Q: What surface of the DUF6924 domain-containing protein, from the Terrabacteria group, does this minibinder cover?

Target: MALDPPHGQSILVRTDFSDDDAWHALVRDAQAIHRHPGGYDMQAVLTPVDDRRFENRTIEELLVLDVDSHYLFVADSMTIQNPQHPILVLDMVDDEESDDEDDEDVDDEDMAERVRSFRVTPESLPSVENNLSIANLDFADFADHLDSDGVYRG

Starting design: MSERELFRELREELREARRRYRRNPSPELAQEIISLVRKLEEIRGRNYLPVVLYTLARIERESR

A: It covers a patch centered on target residues 129 to 138, where a helix runs into a loop and presents I134, A135 and N136. Around them lie the acidic D68, D138 and D141, the histidines H7 and H70, and a strand region bearing H36 and Y40. The binder's first helix lays a row of arginines across the patch, its second reaches H7 and I134, and its third rests on Y40. All structures and binding effects here are model predictions, not experimental findings.

Q: What does R15E+R19M, in the binder's first helix, do?

A: Predicted affinity falls sharply. E15 only grazes target A135, where the arginine rested, and M19 loses the salt bridge to D138. Trading positive charges for a negative one probably suits this acidic edge poorly. The starting design remains the working design.

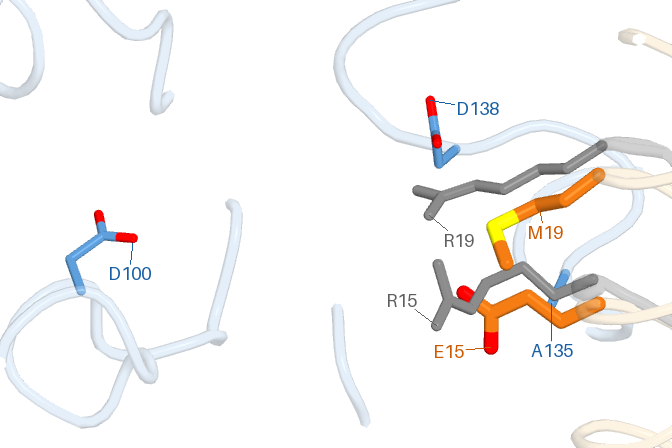
R15E+R19M near target A135 and D138, with old side chains gray, new ones orange and target residues blue. Throughout, dashed lines are the polar contacts of just the one model drawn; the text counts only contacts that most of the models share.

Q: And R11V+R18N, on the same helix?

A: That variant ranks worse. Binder R11 hydrogen-bonds to target H70 and the backbone of L132 and S133, whereas the short valine only touches I134. N18 keeps a hydrogen bond to N136 but cannot form R18's salt bridges with D138 and D141. Either loss could be responsible.

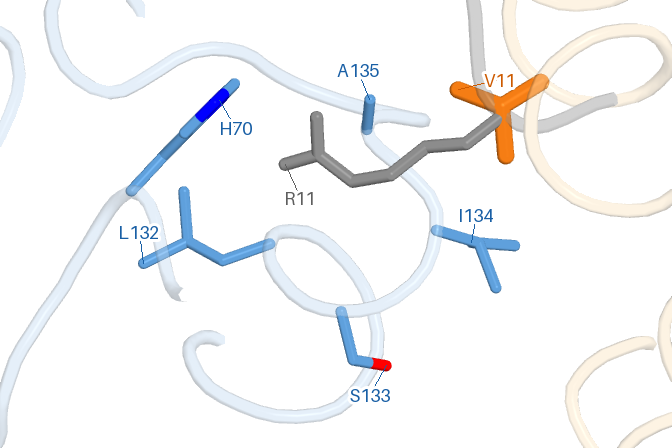
R11V beside target H70 and L132 through A135.

Q: What about larger replacements, R11Q+R18Y?

A: These are predicted to weaken binding. Q11 holds only the target's S133 backbone. Y18 lies against A135 and hydrogen-bonds to N136, but the salt bridges at this position go, as do those of binder R19 and R22. Neutral hydrogen bonds seem an incomplete substitute for the arginines.

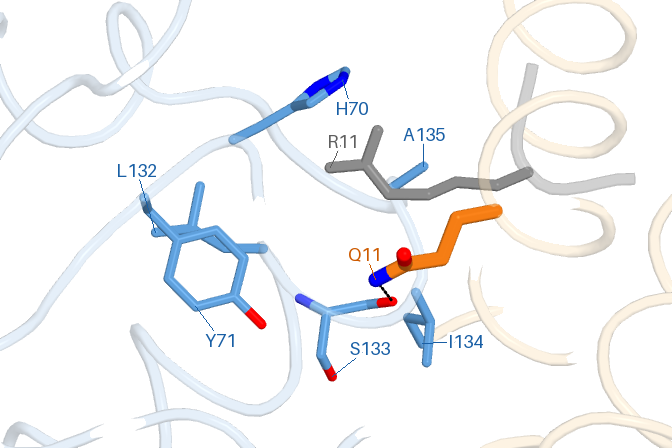
R11Q with target H70, Y71 and L132 through A135.

Q: How does R44G+T55N, in the second and third helices, fare?

A: It is predicted to be harmful. Glycine gives up R44's packing against target H7 and G8 and its hydrogen bond to S133, and may also loosen the helix. N55 still touches L137 but lacks the threonine's hydrogen bond to N136.

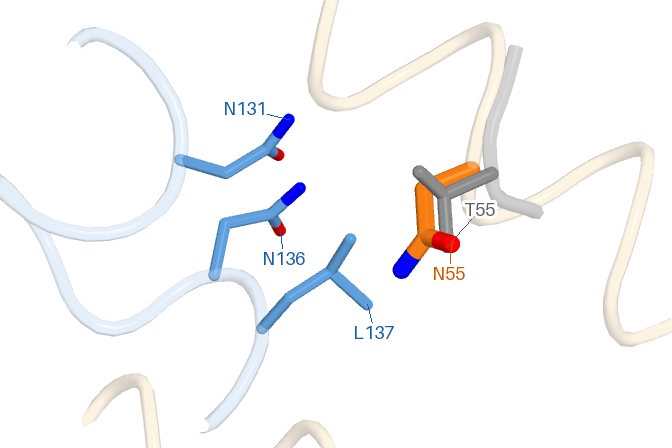
T55N near target N131, N136 and L137.

Q: What happens with R44L+Y54E?

A: Predicted affinity falls steeply. Leucine preserves the contact with target H7 and G8, though not the bond to S133. Binder Y54 spreads its ring over H36, G38 and Y40, while glutamate offers just a hydrogen bond to Y40. Losing that broad contact and adding negative charge near an acidic protein may both hurt.

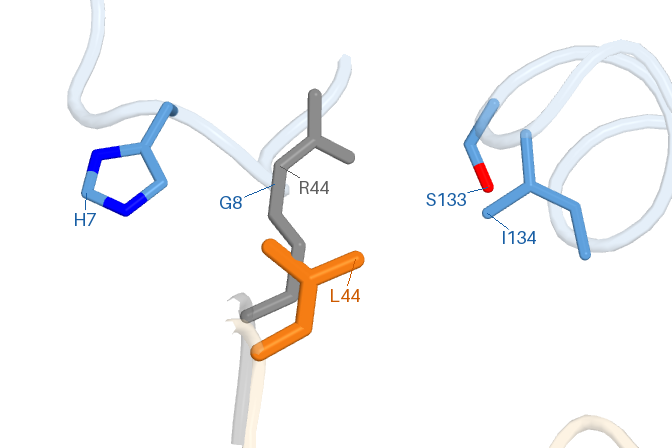
R44L among target H7, G8, S133 and I134.

Q: Suppose the first helix takes rings, with R11H+R18F?

A: The variant ranks far worse, and the binder shifts on the target. H11 touches H70 and bonds to the L132 backbone, recovering only part of the arginine's network. F18 covers A135 and N136 but can neither hydrogen-bond nor pair with the nearby aspartates.

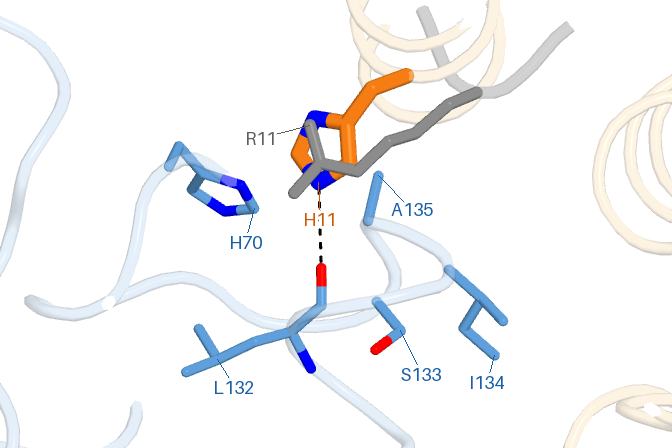
R11H alongside target H70 and L132 through A135.

Q: What is the prediction for R8F+Y54R?

A: It is predicted to diminish binding greatly. F8 loses the salt bridge to target D68. R54 hydrogen-bonds to H36 and touches M42, but leaves G38 and Y40, which suggests that a flat ring fits this spot better than a long, flexible chain.

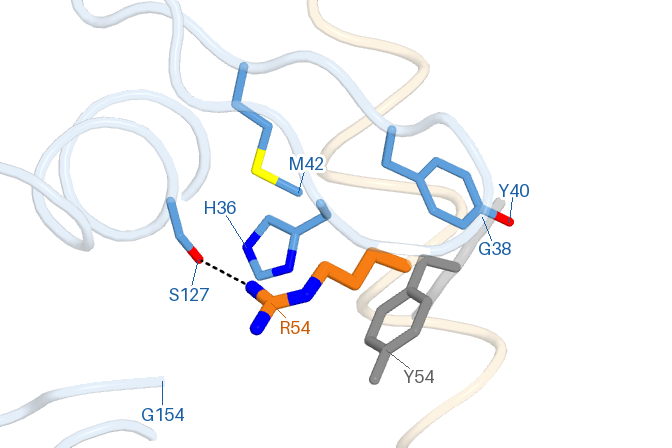
Y54R with target H36, G38, Y40 and M42.

Q: And the milder-looking R11K+Y54L?

A: This pair is predicted to be very harmful. Lysine keeps the charge but lacks arginine's branched hydrogen-bonding tip, and retains only contact with target I134. L54 reaches Y40 and M42 while abandoning H36 and G38. This variant alone cannot divide the cost between them.

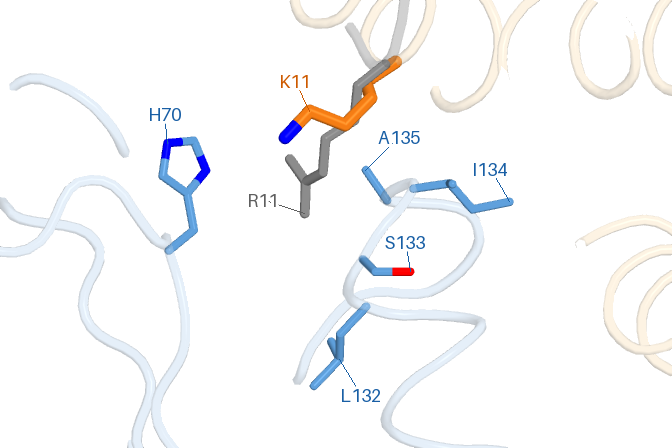
R11K facing target H70 and L132 through A135.

Q: What comes of L40Q+T55N, in the second and third helices?

A: Predicted affinity rises, and this becomes the working design. Binder Q40 still lies against target I134, as the leucine did, and its amide adds a hydrogen bond to that residue's backbone. N55 only brushes N136 and L137. Elsewhere, binder R15 takes over the D138 salt bridge from R19. T55N also appears in a variant that ranks worse, so Q40 is a tempting explanation, but neither mutation is tested alone.

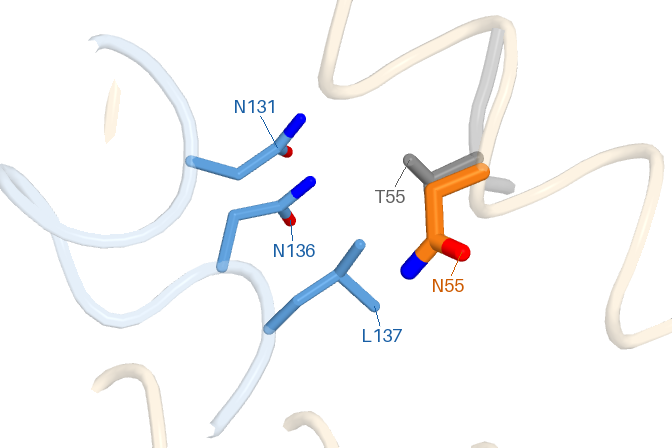
T55N beside target N131, N136 and L137.

Q: From there, what does F7Y+Y54W do?

A: It ranks far worse than the working design. Binder residue 7, in the first helix, moves from target I134 to H7 on gaining a hydroxyl. W54 meets H36, G38 and Y40 just as tyrosine does, so the contacts do not readily explain so large a drop.

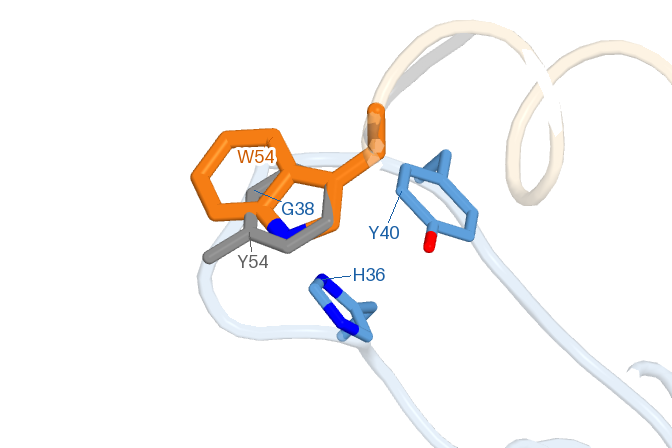
Y54W against target H36, G38 and Y40.

Q: How about I34L+Q40M, both in the second helix?

A: The pair is predicted to be harmless, with no real gain, so it is not kept. Binder residue 34 has no lasting target contact in either form. M40 stays against I134 without the backbone hydrogen bond, which suggests that bond is dispensable.

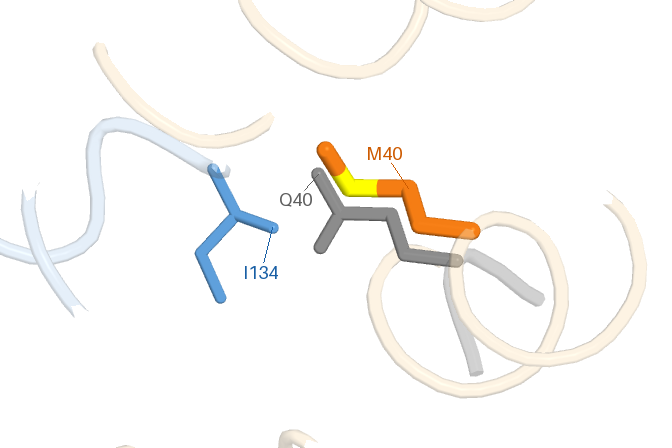
Q40M next to target I134.

Q: What if the binder takes R11K+R46S?

A: Predicted affinity is about unchanged, and the working design stays. K11 touches target I134 and A135 but loses the arginine's hydrogen bonds. S46, in the loop before the third helix, gives up the E129 salt bridge and backbone bonds to G8 and Q43. New bonds from binder R44 to the H7 and G8 backbone may compensate. Lysine can thus be tolerated at 11, hinting that Y54L is the costlier half of R11K+Y54L.

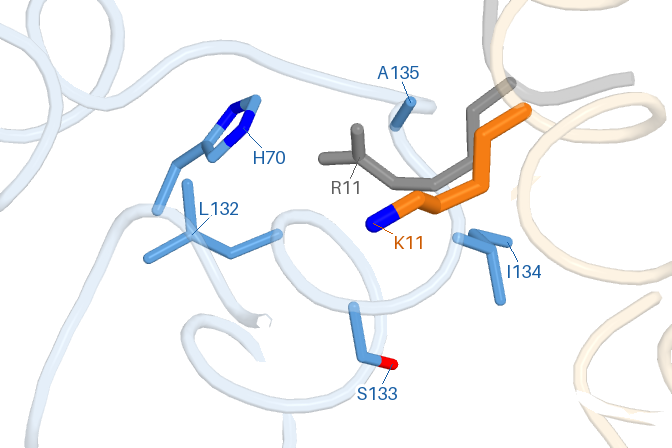
R11K near target H70 and L132 through A135.

Q: Where does E3K+Y54N land?

A: It is predicted to weaken binding. K3, near the binder's N-terminus, leans on target H7, which the glutamate hardly reaches. The small N54 keeps only Y40, leaving H36 and G38. Reduced coverage there is a plausible cause, though binder R8 also loses its salt bridge with D68.

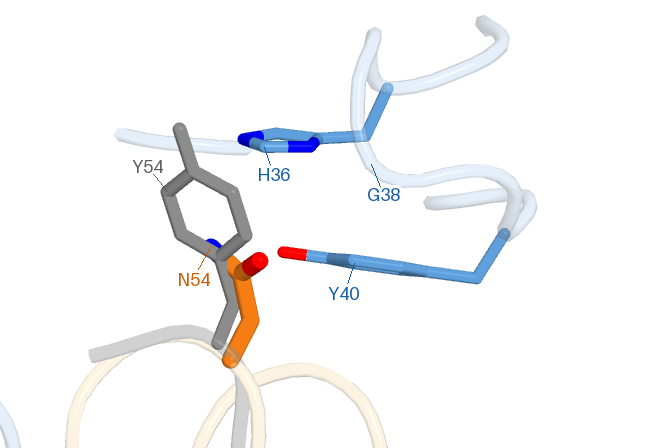
Y54N with target H36, G38 and Y40.

Q: And R8I+R22W, toward opposite ends of the first helix?

A: It ranks about level and is not carried forward. The salt bridges from these positions to target D68 and D141 vanish, and neither new side chain settles on the target. Such outlying charge pairs probably contribute little, since water competes for them.

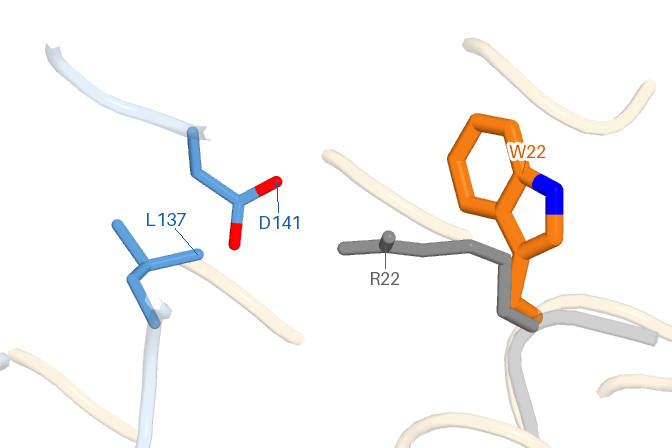
R22W near target L137 and D141.

Q: What about L14Y+R15T, midway along that helix?

A: Binding is predicted to weaken severely. Y14 adds contact with target A135 and a hydrogen bond to N136, but T15 loses the D138 salt bridge and most of its hold on A135. As with R15E+R19M, removing R15 accompanies a large drop, although the tyrosine's hydroxyl could also be at fault.

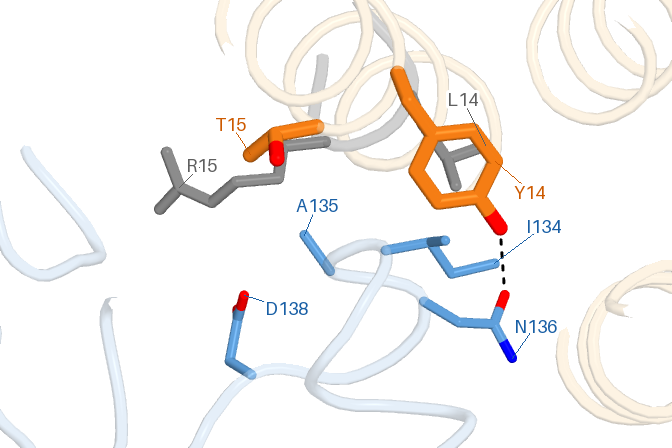
L14Y+R15T beside target I134, A135, N136 and D138.

Q: How does R11Y+R22K compare?

A: It is predicted to diminish binding markedly. K22 maintains the salt bridge to target D141. Y11 keeps a hydrogen bond to H70 and lies along S133 to A135, but lacks the backbone bonds. Since lysine is tolerated without those, lost charge or the ring's bulk may matter more.

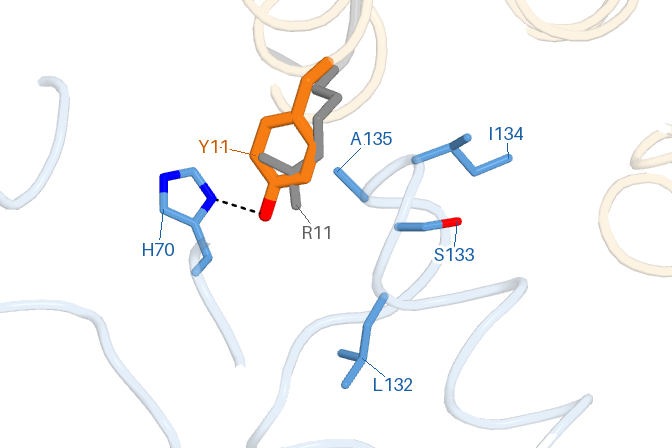
R11Y among target H70 and L132 through A135.

Q: What does L14F+Y48W, in the first and third helices, bring?

A: It is predicted to boost binding and becomes the working design. F14 keeps the leucine's contacts with target I134 and N136 and adds A135. W48 extends the tyrosine's coverage of N130 and I134 to S133. Binder N55 gains a bond to the N136 backbone, while Q40 loses its bond to I134. The larger rings probably enclose I134 more fully, though their separate shares are unknown.

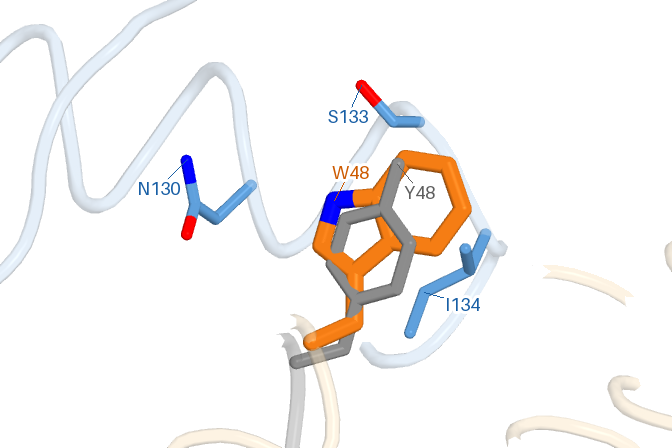
Y48W against target N130, S133 and I134.

Q: What follows from E3D+V37N?

A: Predicted affinity holds about steady, so the working design stands. Binder residue 3 makes no persistent target contact as either acid, and residue 37, in the second helix, only skims I134 before and after. Both appear too peripheral for these swaps to matter.

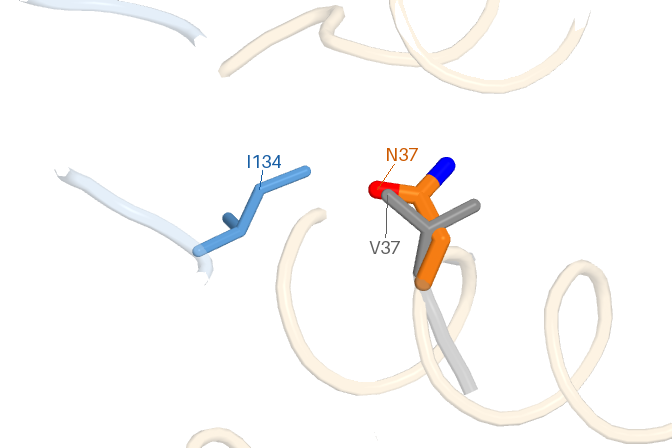
V37N near target I134.

Q: And K39V+V51P?

A: This variant is predicted to be strongly harmful. Binder residue 39, in the second helix, stays clear of the target, and P51 keeps the valine's contact with Y40 and backbone bond to N136. Farther away, binder R11 lets go of H70 and L132. The mutated residues' own contacts do not explain the drop; proline may strain the third helix.

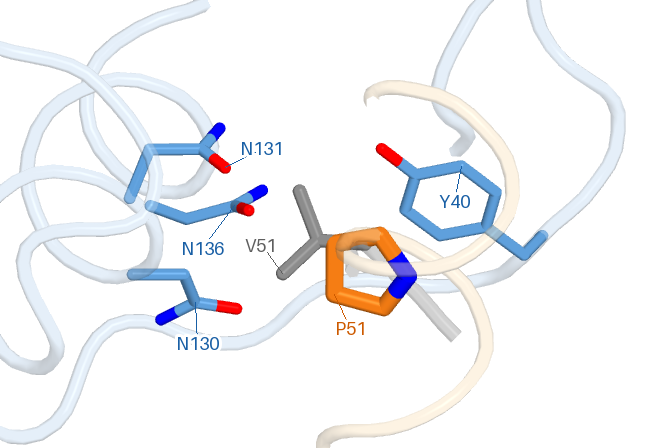
V51P with target Y40, N130, N131 and N136.

Q: Which design is best overall?

A: The one carrying L14F+L40Q+Y48W+T55N. It ranks better than the start, and its interface is predicted with confidence.

Final design: MSERELFRELREEFREARRRYRRNPSPELAQEIISLVRKQEEIRGRNWLPVVLYNLARIERESR

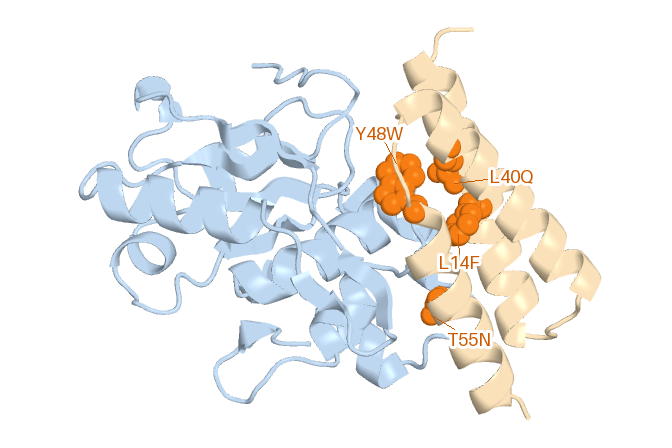
The whole final complex, with the target pale blue, the binder pale orange and side chains that differ from the start as orange spheres.

Q: What does this target want from a binder?

A: The predictions favor close packing around target I134 to N136, with phenylalanine at binder position 14, tryptophan at 48, and glutamine or methionine at 40. Beside that, they favor arginine at 11 for H70 and the nearby backbone, with lysine tolerated in one setting, and arginines at 15 and 18 near A135, N136 and D138. On the third helix, they favor tyrosine at 54 over H36, G38 and Y40, supported by V51 against Y40 and N55 at the N136 backbone. R44, next to target H7, also looks worth keeping, while the salt bridges from binder positions 8, 22 and 46 appear expendable.

The changes to avoid are removing positive charge at 11, 15 or 18, replacing Y54 even with another aromatic, and putting proline at 51. Because the mutations all come in pairs, these preferences for single positions remain inferences.